The starting design is a helical minibinder of 63 residues, modelled against the chemotaxis protein CheW from Eubacteriales.

The target sequence: MAVKQMGSAPNENAYVCVRSGSLFFWLPMDQLLYITSSHTLRDAMVERKDPRDAPVALLDGRRIGVFSLRGLLGRPGADEERHALILQANGALCGLLVDEVTDTISAGAYTILPLPDAVKSPENTFLQGLIWMENRGAPAFLTEPELLLSISGQEAGQAI

The starting binder: SHFELLERLVKDFPDFEALKEVKERAEKNPSDENIRKLFKEFEEKHGKDPDGQIVMAYFKLAS

In silico complex, binder last:
Amino acid sequence: MAVKQMGSAPNENAYVCVRSGSLFFWLPMDQLLYITSSHTLRDAMVERKDPRDAPVALLDGRRIGVFSLRGLLGRPGADEERHALILQANGALCGLLVDEVTDTISAGAYTILPLPDAVKSPENTFLQGLIWMENRGAPAFLTEPELLLSISGQEAGQAI
Amino acid sequence: SHFELLERLVKDFPDFEALKEVKERAEKNPSDENIRKLFKEFEEKHGKDPDGQIVMAYFKLAS
């Protein structure tokens, strides 16, 4: 596999891998604060005053925007999401609900493929590409938490 | 539709002969149900190859 590494700092080469249904996603480890259960995050959610506002939780005295990865992708089964990642992007915190956290990935050789036009949609603009690694057996979509906030009405849940 | 997705994927992977074969078979019955069956067969044959894994990830994301 020909690897065109970014030549970036070590944190850009470390990722957490999550599953949503039959799909896998990588998120930058340096934007992950911690992992908790989806029940913990959901139990902390507050009533929305405006249905257009992003869902918000109060966790440890902080307002955290909440996103379902299945929901962002327009897929059913949000109740199958068992894990929550607490992410930091652009000075804001958010919780991302996923089916499960499957692995952590250190720096290594991988290929980033841009998404072809065939699969791009308004619902998946937060995906930067597809990552394929020879020894992982399944490719994963590279996910940028900063872009997640852009899709979901970034004024809600942001700490800017 | 899954057939429109398949057409676009073939354009994006013009050298992937197994994918062209899926499209040729899909032309006989372009229903979403049949195309899902064809991609299940495709995954069984090619799901361990890098190109097959990549195409299956794209199909699963977009379908």

Every structure and every change in binding here comes from computation, not measurement.

The binder lays its fourth helix across a largely hydrophobic patch. Its Ile54, Ala57, Tyr58, Leu61 and Ala62 cover a surface that includes the target's Val119, Leu127, Leu130 and Phe141. At one end, binder Pro50 and Gln53 meet target Trp132; at the other, the helix backbone hydrogen-bonds to target Arg75. Alongside, Leu5, Arg8 and Asp12 of the binder's first helix rest on the target's stretch from Pro116 to Ala118. This design is the first baseline, meaning the best so far, from which each variant is made.

The first variant, Y58F, removes the hydroxyl from a ring that sits against target Pro116, Val119, Leu130 and Phe141. Is that harmful or helpful to the complex? Neither: the prediction is roughly neutral. Phenylalanine keeps the same partners, suggesting that the ring does most of the work. The edit is not carried forward.

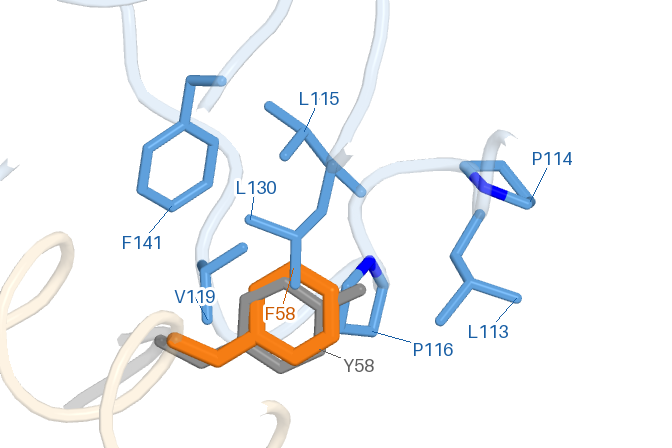
Y58F, with the old side chain in gray, the new one in orange and target residues, including Pro116, Val119, Leu130 and Phe141, in blue. The close-ups each come from a single predicted structure, whose polar contacts are dashed; some don't hold up in repeat predictions, and the text doesn't count them.

Next, L5M comes with L61V. Binder Leu5 touches target Ala118, while binder Leu61 nestles among target Leu23, Val119, Leu127 and Phe141. Does the pair favour binding or disfavour it? It strongly disfavours predicted binding, and no reliable pose emerges. Valine, shorter and less suited to a helix, may fail to fill the leucine's place, though the two edits cannot be separated here.

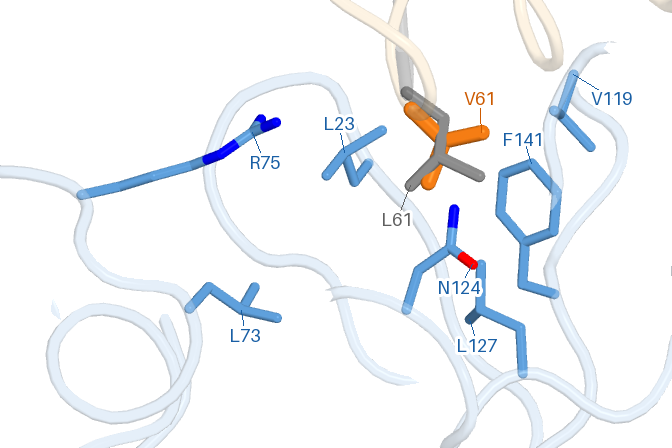
L61V among target Leu23, Arg75, Val119, Leu127 and Phe141.

Another variant joins L5M, beside target Ala118, to Q53M. Binder Gln53 lies against target Pro139 and hydrogen-bonds to Trp132 and the backbone of Gly137. Is it true that these edits would impair recognition? True, predicted recognition suffers badly. Met5 only grazes Ala118, and Met53 keeps Pro139 alone. Elsewhere, binder Ile54 gains target Trp132, but binder Arg8 loses its bond to target Asp117 and binder Ala57 parts from target Leu130. The helices may be seated less well, so the baseline stays.

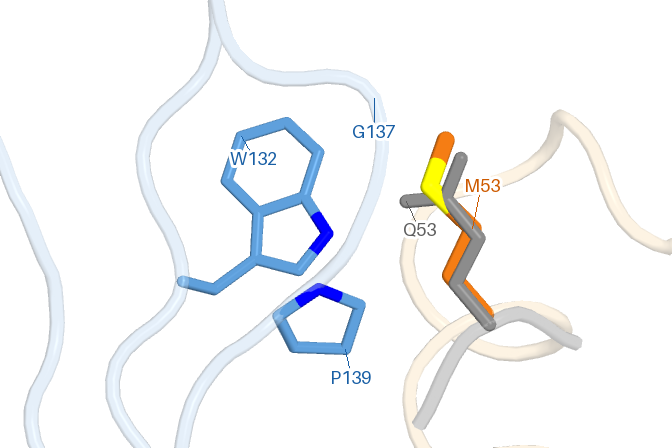
Q53M beside target Trp132, Gly137 and Pro139.

R8N and E24K lie outside the fourth helix. Binder Arg8 touches target Ala118 and hydrogen-bonds to the backbone of Asp117, while Glu24, in the binder's second helix, has no lasting target contact. Would the pair disrupt binding? No, it enhances predicted binding. Asn8 keeps Ala118 without the hydrogen bond, Lys24 finds no steady partner, and binder Ile54 picks up target Trp132. That extra packing may help, but neither edit can be credited alone. Both enter the baseline.

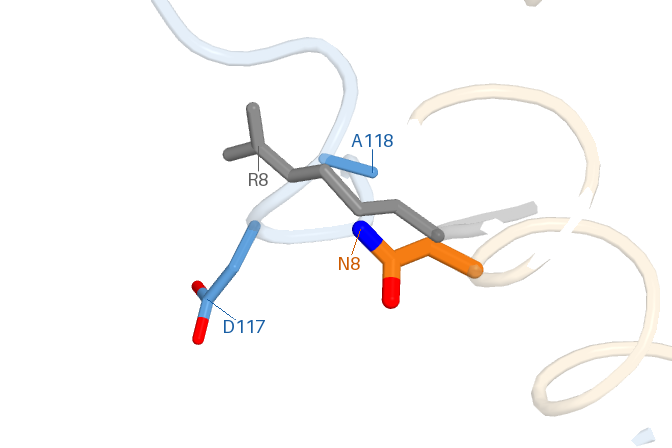
R8N next to target Asp117 and Ala118.

A57I and K60Y add bulk to the fourth helix. Binder Ala57 faces target Leu130 and Phe141; binder Lys60 lies along target Ser22 and Leu23, its backbone bonded to Arg75. After these edits, how well does the binder bind? Probably far less well, according to a prediction that cannot place it with confidence. One possibility is that isoleucine needs more room than the close-set alanine position offers.

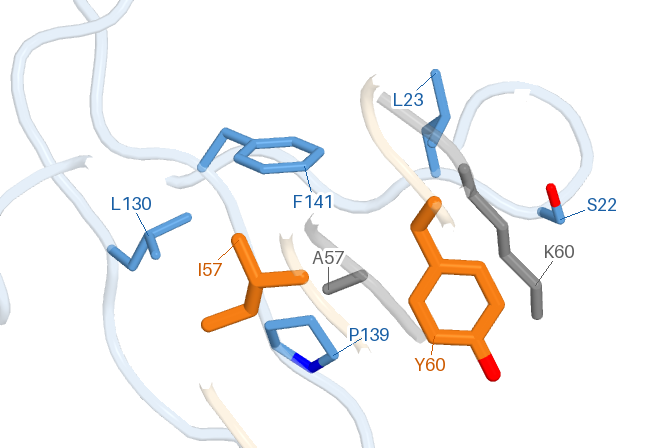
A57I and K60Y with target Ser22, Leu23, Leu130 and Phe141.

Q53K and L61D introduce charges. In this baseline, binder Gln53 touches target Pro139, and binder Leu61 meets target Val119, Leu127 and Phe141. Are the charges harmful or helpful? Very harmful, in the model. The binder adopts a different pose, with Lys53 just brushing target Pro116 and Asp61 holding no steady contact. The original arrangement apparently cannot accommodate one or both edits.

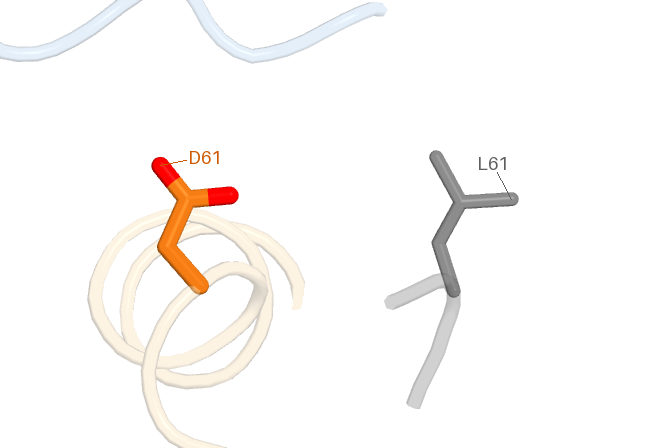
L61D, with the old binder laid onto the new pose and no target residue near enough to draw.

L61D then comes alone, replacing the leucine that rests on those same hydrophobic residues and bonds through its backbone to target Arg75. Does it favour binding or disfavour it? It heavily disfavours computed binding, leaving the pose uncertain. Aspartate gives up hydrophobic surface and would have to shed water to bury its charge, a likely reason why this edit is enough to do the damage.

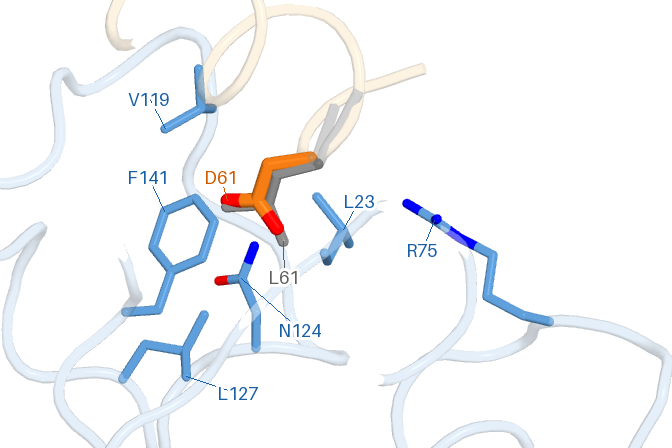
L61D overlaid on the earlier pose, near target Arg75, Val119, Leu127 and Phe141.

Q53I puts a branched hydrophobic residue where the binder's glutamine meets target Pro139. Is it fair to say this would impair recognition? Yes, predicted recognition drops sharply. With no dependable pose, there are no new contacts to explain it. Branching close to the backbone may fit poorly here or weaken the helix.

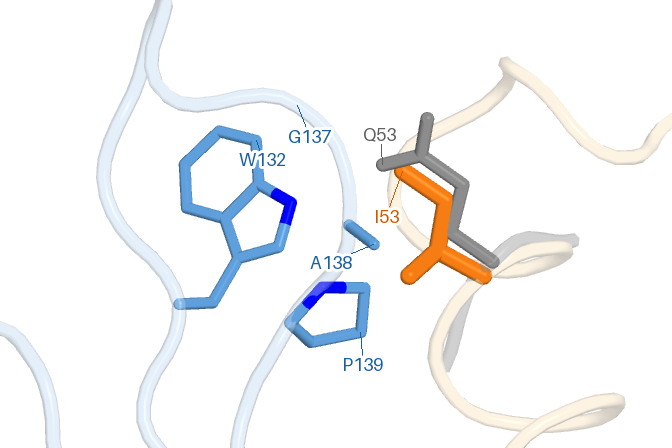
Q53I overlaid on the earlier pose, beside target Trp132, Gly137 and Pro139.

F13A trims a binder loop residue that has no steady contact with CheW. Would it disrupt binding? Yes, modelled binding is severely disrupted, and the binder has no convincing placement. Interface contacts do not account for this. Phe13 may instead support the binder's own fold, holding its helices in position.

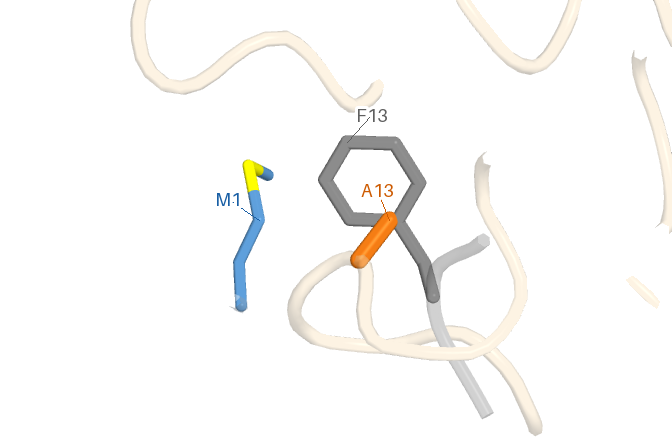
F13A overlaid on the earlier pose, with target Met1.

I54V shortens a side chain lying on target Leu113, Leu130 and Trp132, while A57K lengthens the one facing Leu130 and Phe141. How well does the binder bind after both? Much less well than before, by prediction, and its pose is unresolved. Lost packing at position 54 or a long, charged residue crowded into position 57 could each be responsible.

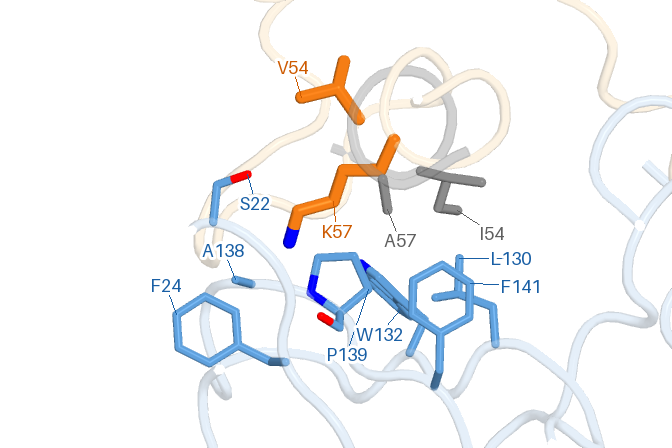
I54V and A57K overlaid on the earlier pose, near target Leu130, Trp132 and Phe141.

A57L and L61Q change two binder residues that share target Phe141, with Ala57 also touching target Leu130 and Leu61 also touching target Val119 and Leu127. Do they harm the complex or help it? They are predicted to harm it greatly, and no trustworthy pose results. Leucine may be too large at 57, and glutamine too polar for the surroundings of 61.

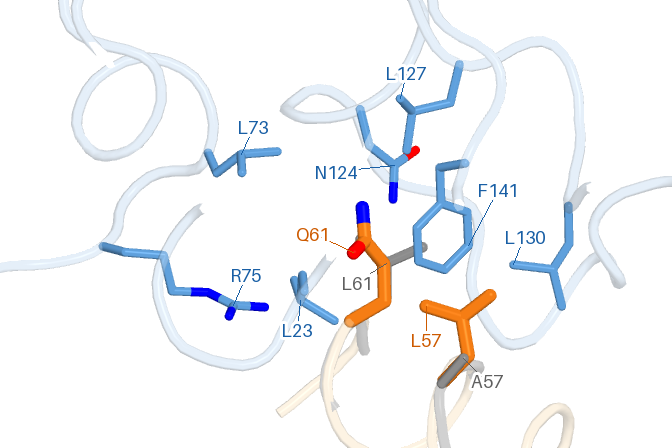
A57L and L61Q overlaid on the earlier pose, near target Leu127, Leu130 and Phe141.

Now Q53K is made alone, replacing the glutamine against target Pro139. Is binding favoured or disfavoured? Strongly disfavoured, the model says. Yet Lys53 touches target Trp132 and Pro139 and hydrogen-bonds to the Gly137 backbone, so the contacts do not explain the loss. Partly burying a charge may cost more than those interactions return.

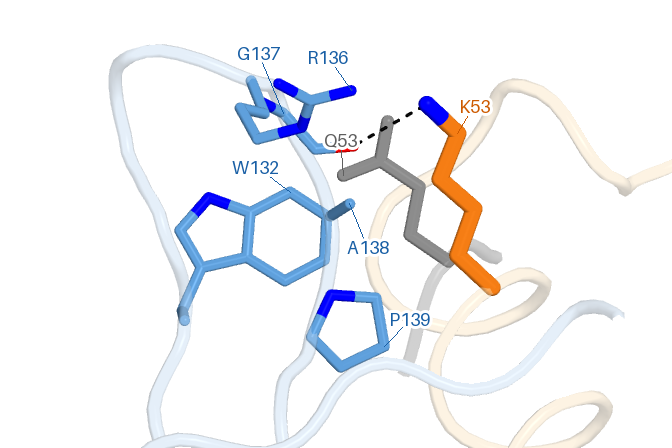
Q53K with target Trp132, Arg136, Gly137 and Pro139.

N8R restores arginine where binder Asn8 touches target Ala118, and E44D shortens a third-helix residue with no steady target contact. Is it true that this would impair recognition? True, predicted recognition is weaker. Arg8 touches Ala118 without recovering its hydrogen bond, and Asp44 stays out of the interface. This is consistent with a preference for asparagine at 8, although aspartate could also be destabilising the third helix. The baseline keeps Asn8 and Glu44.

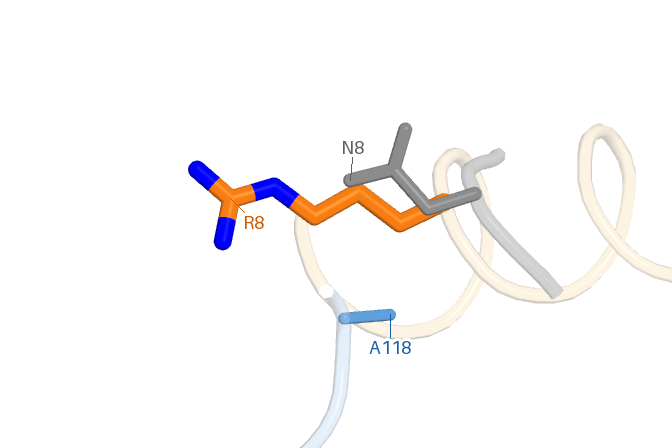
N8R beside target Ala118.

Q53N shortens the residue on target Pro139, and Y58A removes the ring that covers target Pro116, Val119, Leu130 and Phe141. In this baseline, that tyrosine also hydrogen-bonds to the backbone of target Pro114. Would these edits disrupt binding? Yes, the computed loss is large, with no clear pose. A cavity left by the ring is a plausible cause, though Q53N may contribute.

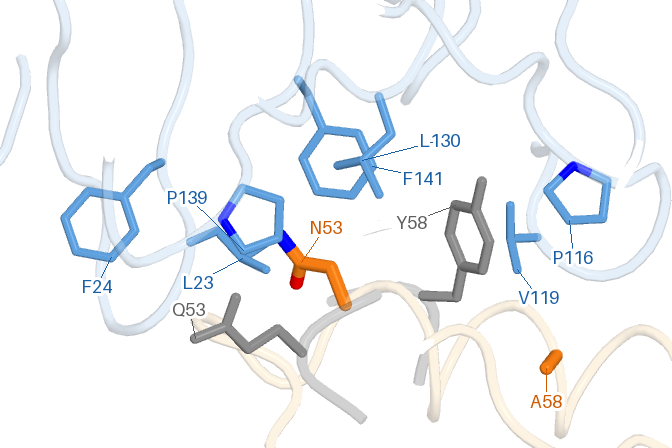
Y58A and Q53N overlaid on the earlier pose, near target Pro116, Val119, Pro139 and Phe141.

F13S makes the binder's non-contacting loop residue small and polar, while I54V trims the side chain on target Leu113, Leu130 and Trp132. How well does this variant bind? Probably far less well than the baseline, as predicted, and where it sits is unclear. Weakened support for the fold would fit both edits tried at position 13, but poorer packing by valine could matter too.

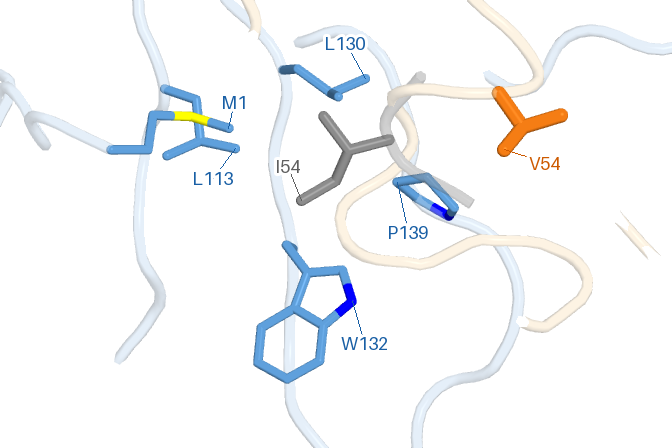
I54V overlaid on the earlier pose, with target Leu113, Leu130 and Trp132.

P50K replaces the proline against target Trp132. With it comes Y58F, at the ring that spans the hydrophobic patch and bonds to target Pro114. Is the pair harmful or helpful? Helpful, the prediction says. Lys50 still lies on Trp132, while Phe58 gives up the hydrogen bond, keeps its packing partners and adds target Leu115. Lysine's long chain and positive charge can both suit an aromatic ring. Y58F was neutral earlier, which hints at a role for P50K, but that was on a different baseline. Both edits are carried forward.

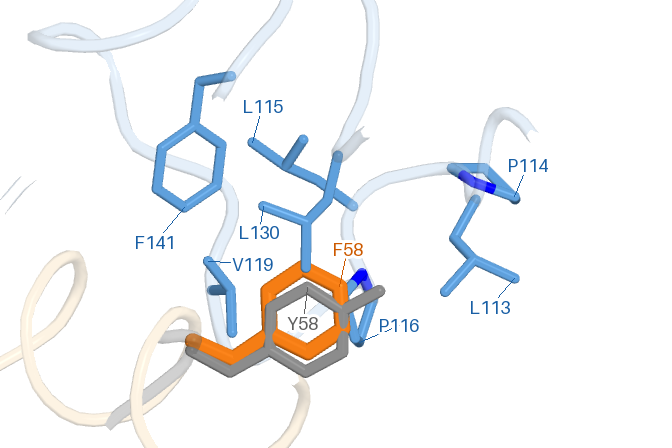
Y58F among target Leu115, Pro116, Val119, Leu130 and Phe141.

Q53A cuts back a glutamine that, in the new baseline, touches target Pro139 and again hydrogen-bonds to Trp132 and the Gly137 backbone. Does it favour binding or disfavour it? It favours predicted binding. Ala53 tucks against Trp132 and Pro139, and binder Lys60 gains a hydrogen bond to target Ser22. A small, helix-friendly residue may let the helix settle in a way that methionine, isoleucine and lysine do not, outweighing the lost bonds. Q53A joins the baseline.

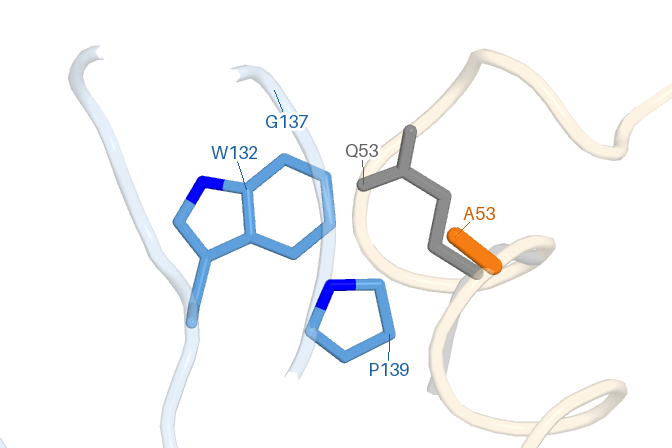
Q53A beside target Trp132, Gly137 and Pro139.

K50N and I54V shorten two binder residues touching target Trp132, the second of which also rests on Leu130. Is it true that they would impair recognition? True, and the predicted loss is large. Asn50 keeps Trp132, while Val54 keeps Leu130 and trades Trp132 for target Pro139. Binder Asp12 gains target Ala118 and a bond to the Val119 backbone, and binder Leu61 exchanges target Val119 for Phe25. Binder Leu5 and Ala53 lose target Ala118 and Pro139, respectively. Such scattered changes suggest a shift to a poorer fit, and neither edit is kept.

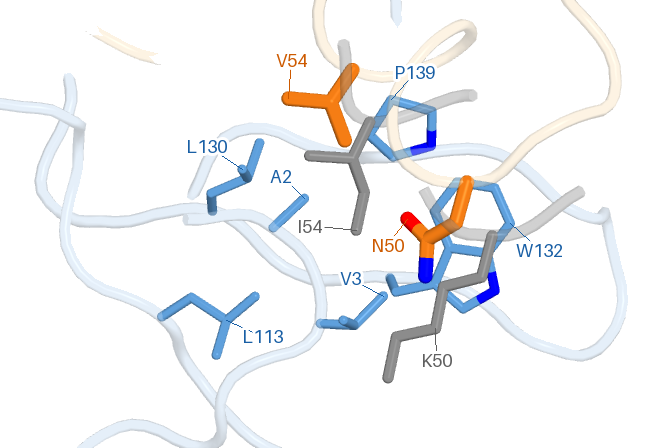
I54V and K50N near target Leu113, Leu130, Trp132 and Pro139.

The best design overall carries R8N, E24K, P50K, Q53A and Y58F. It is predicted to bind far better than the start, through a confidently modelled interface.

Its sequence: SHFELLENLVKDFPDFEALKEVKKRAEKNPSDENIRKLFKEFEEKHGKDKDGAIVMAFFKLAS

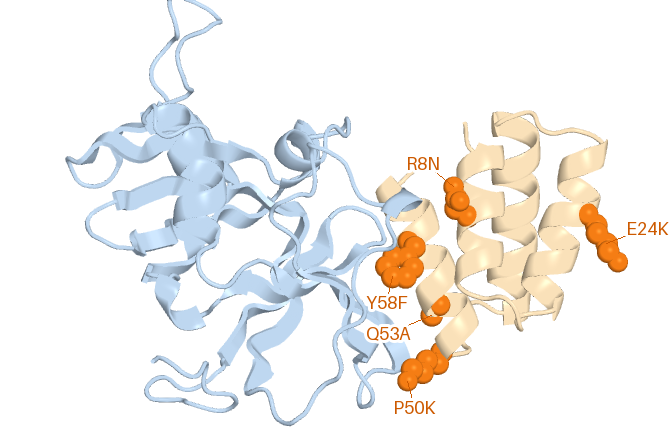
The final complex, with the target in pale blue, the binder in pale orange and side chains that differ from the start as orange spheres.

What the predictions favour on this face of CheW is a closely fitted hydrophobic helix. Its core is the binder's Ile54 against target Leu130 and Trp132, a small Ala57 over target Leu130 and Phe141, an aromatic ring at 58, and Leu61 among target Leu23, Val119, Leu127 and Phe141. Near target Trp132, they favour alanine at binder position 53, with lysine at 50 doing well in company with Phe58. Binder Lys60 supplies hydrogen bonds at the other end, and Leu5, Asn8 and Asp12 line the edge.

The predictions argue against aspartate at binder position 61, isoleucine or lysine at 53, and removing Phe13, even though it makes no steady target contact. Variants that enlarge Ala57, shorten Ile54 or remove the ring at 58 also fare badly, though those changes always come with a second edit. On this surface, a snug fit appears to count for more than keeping every hydrogen bond.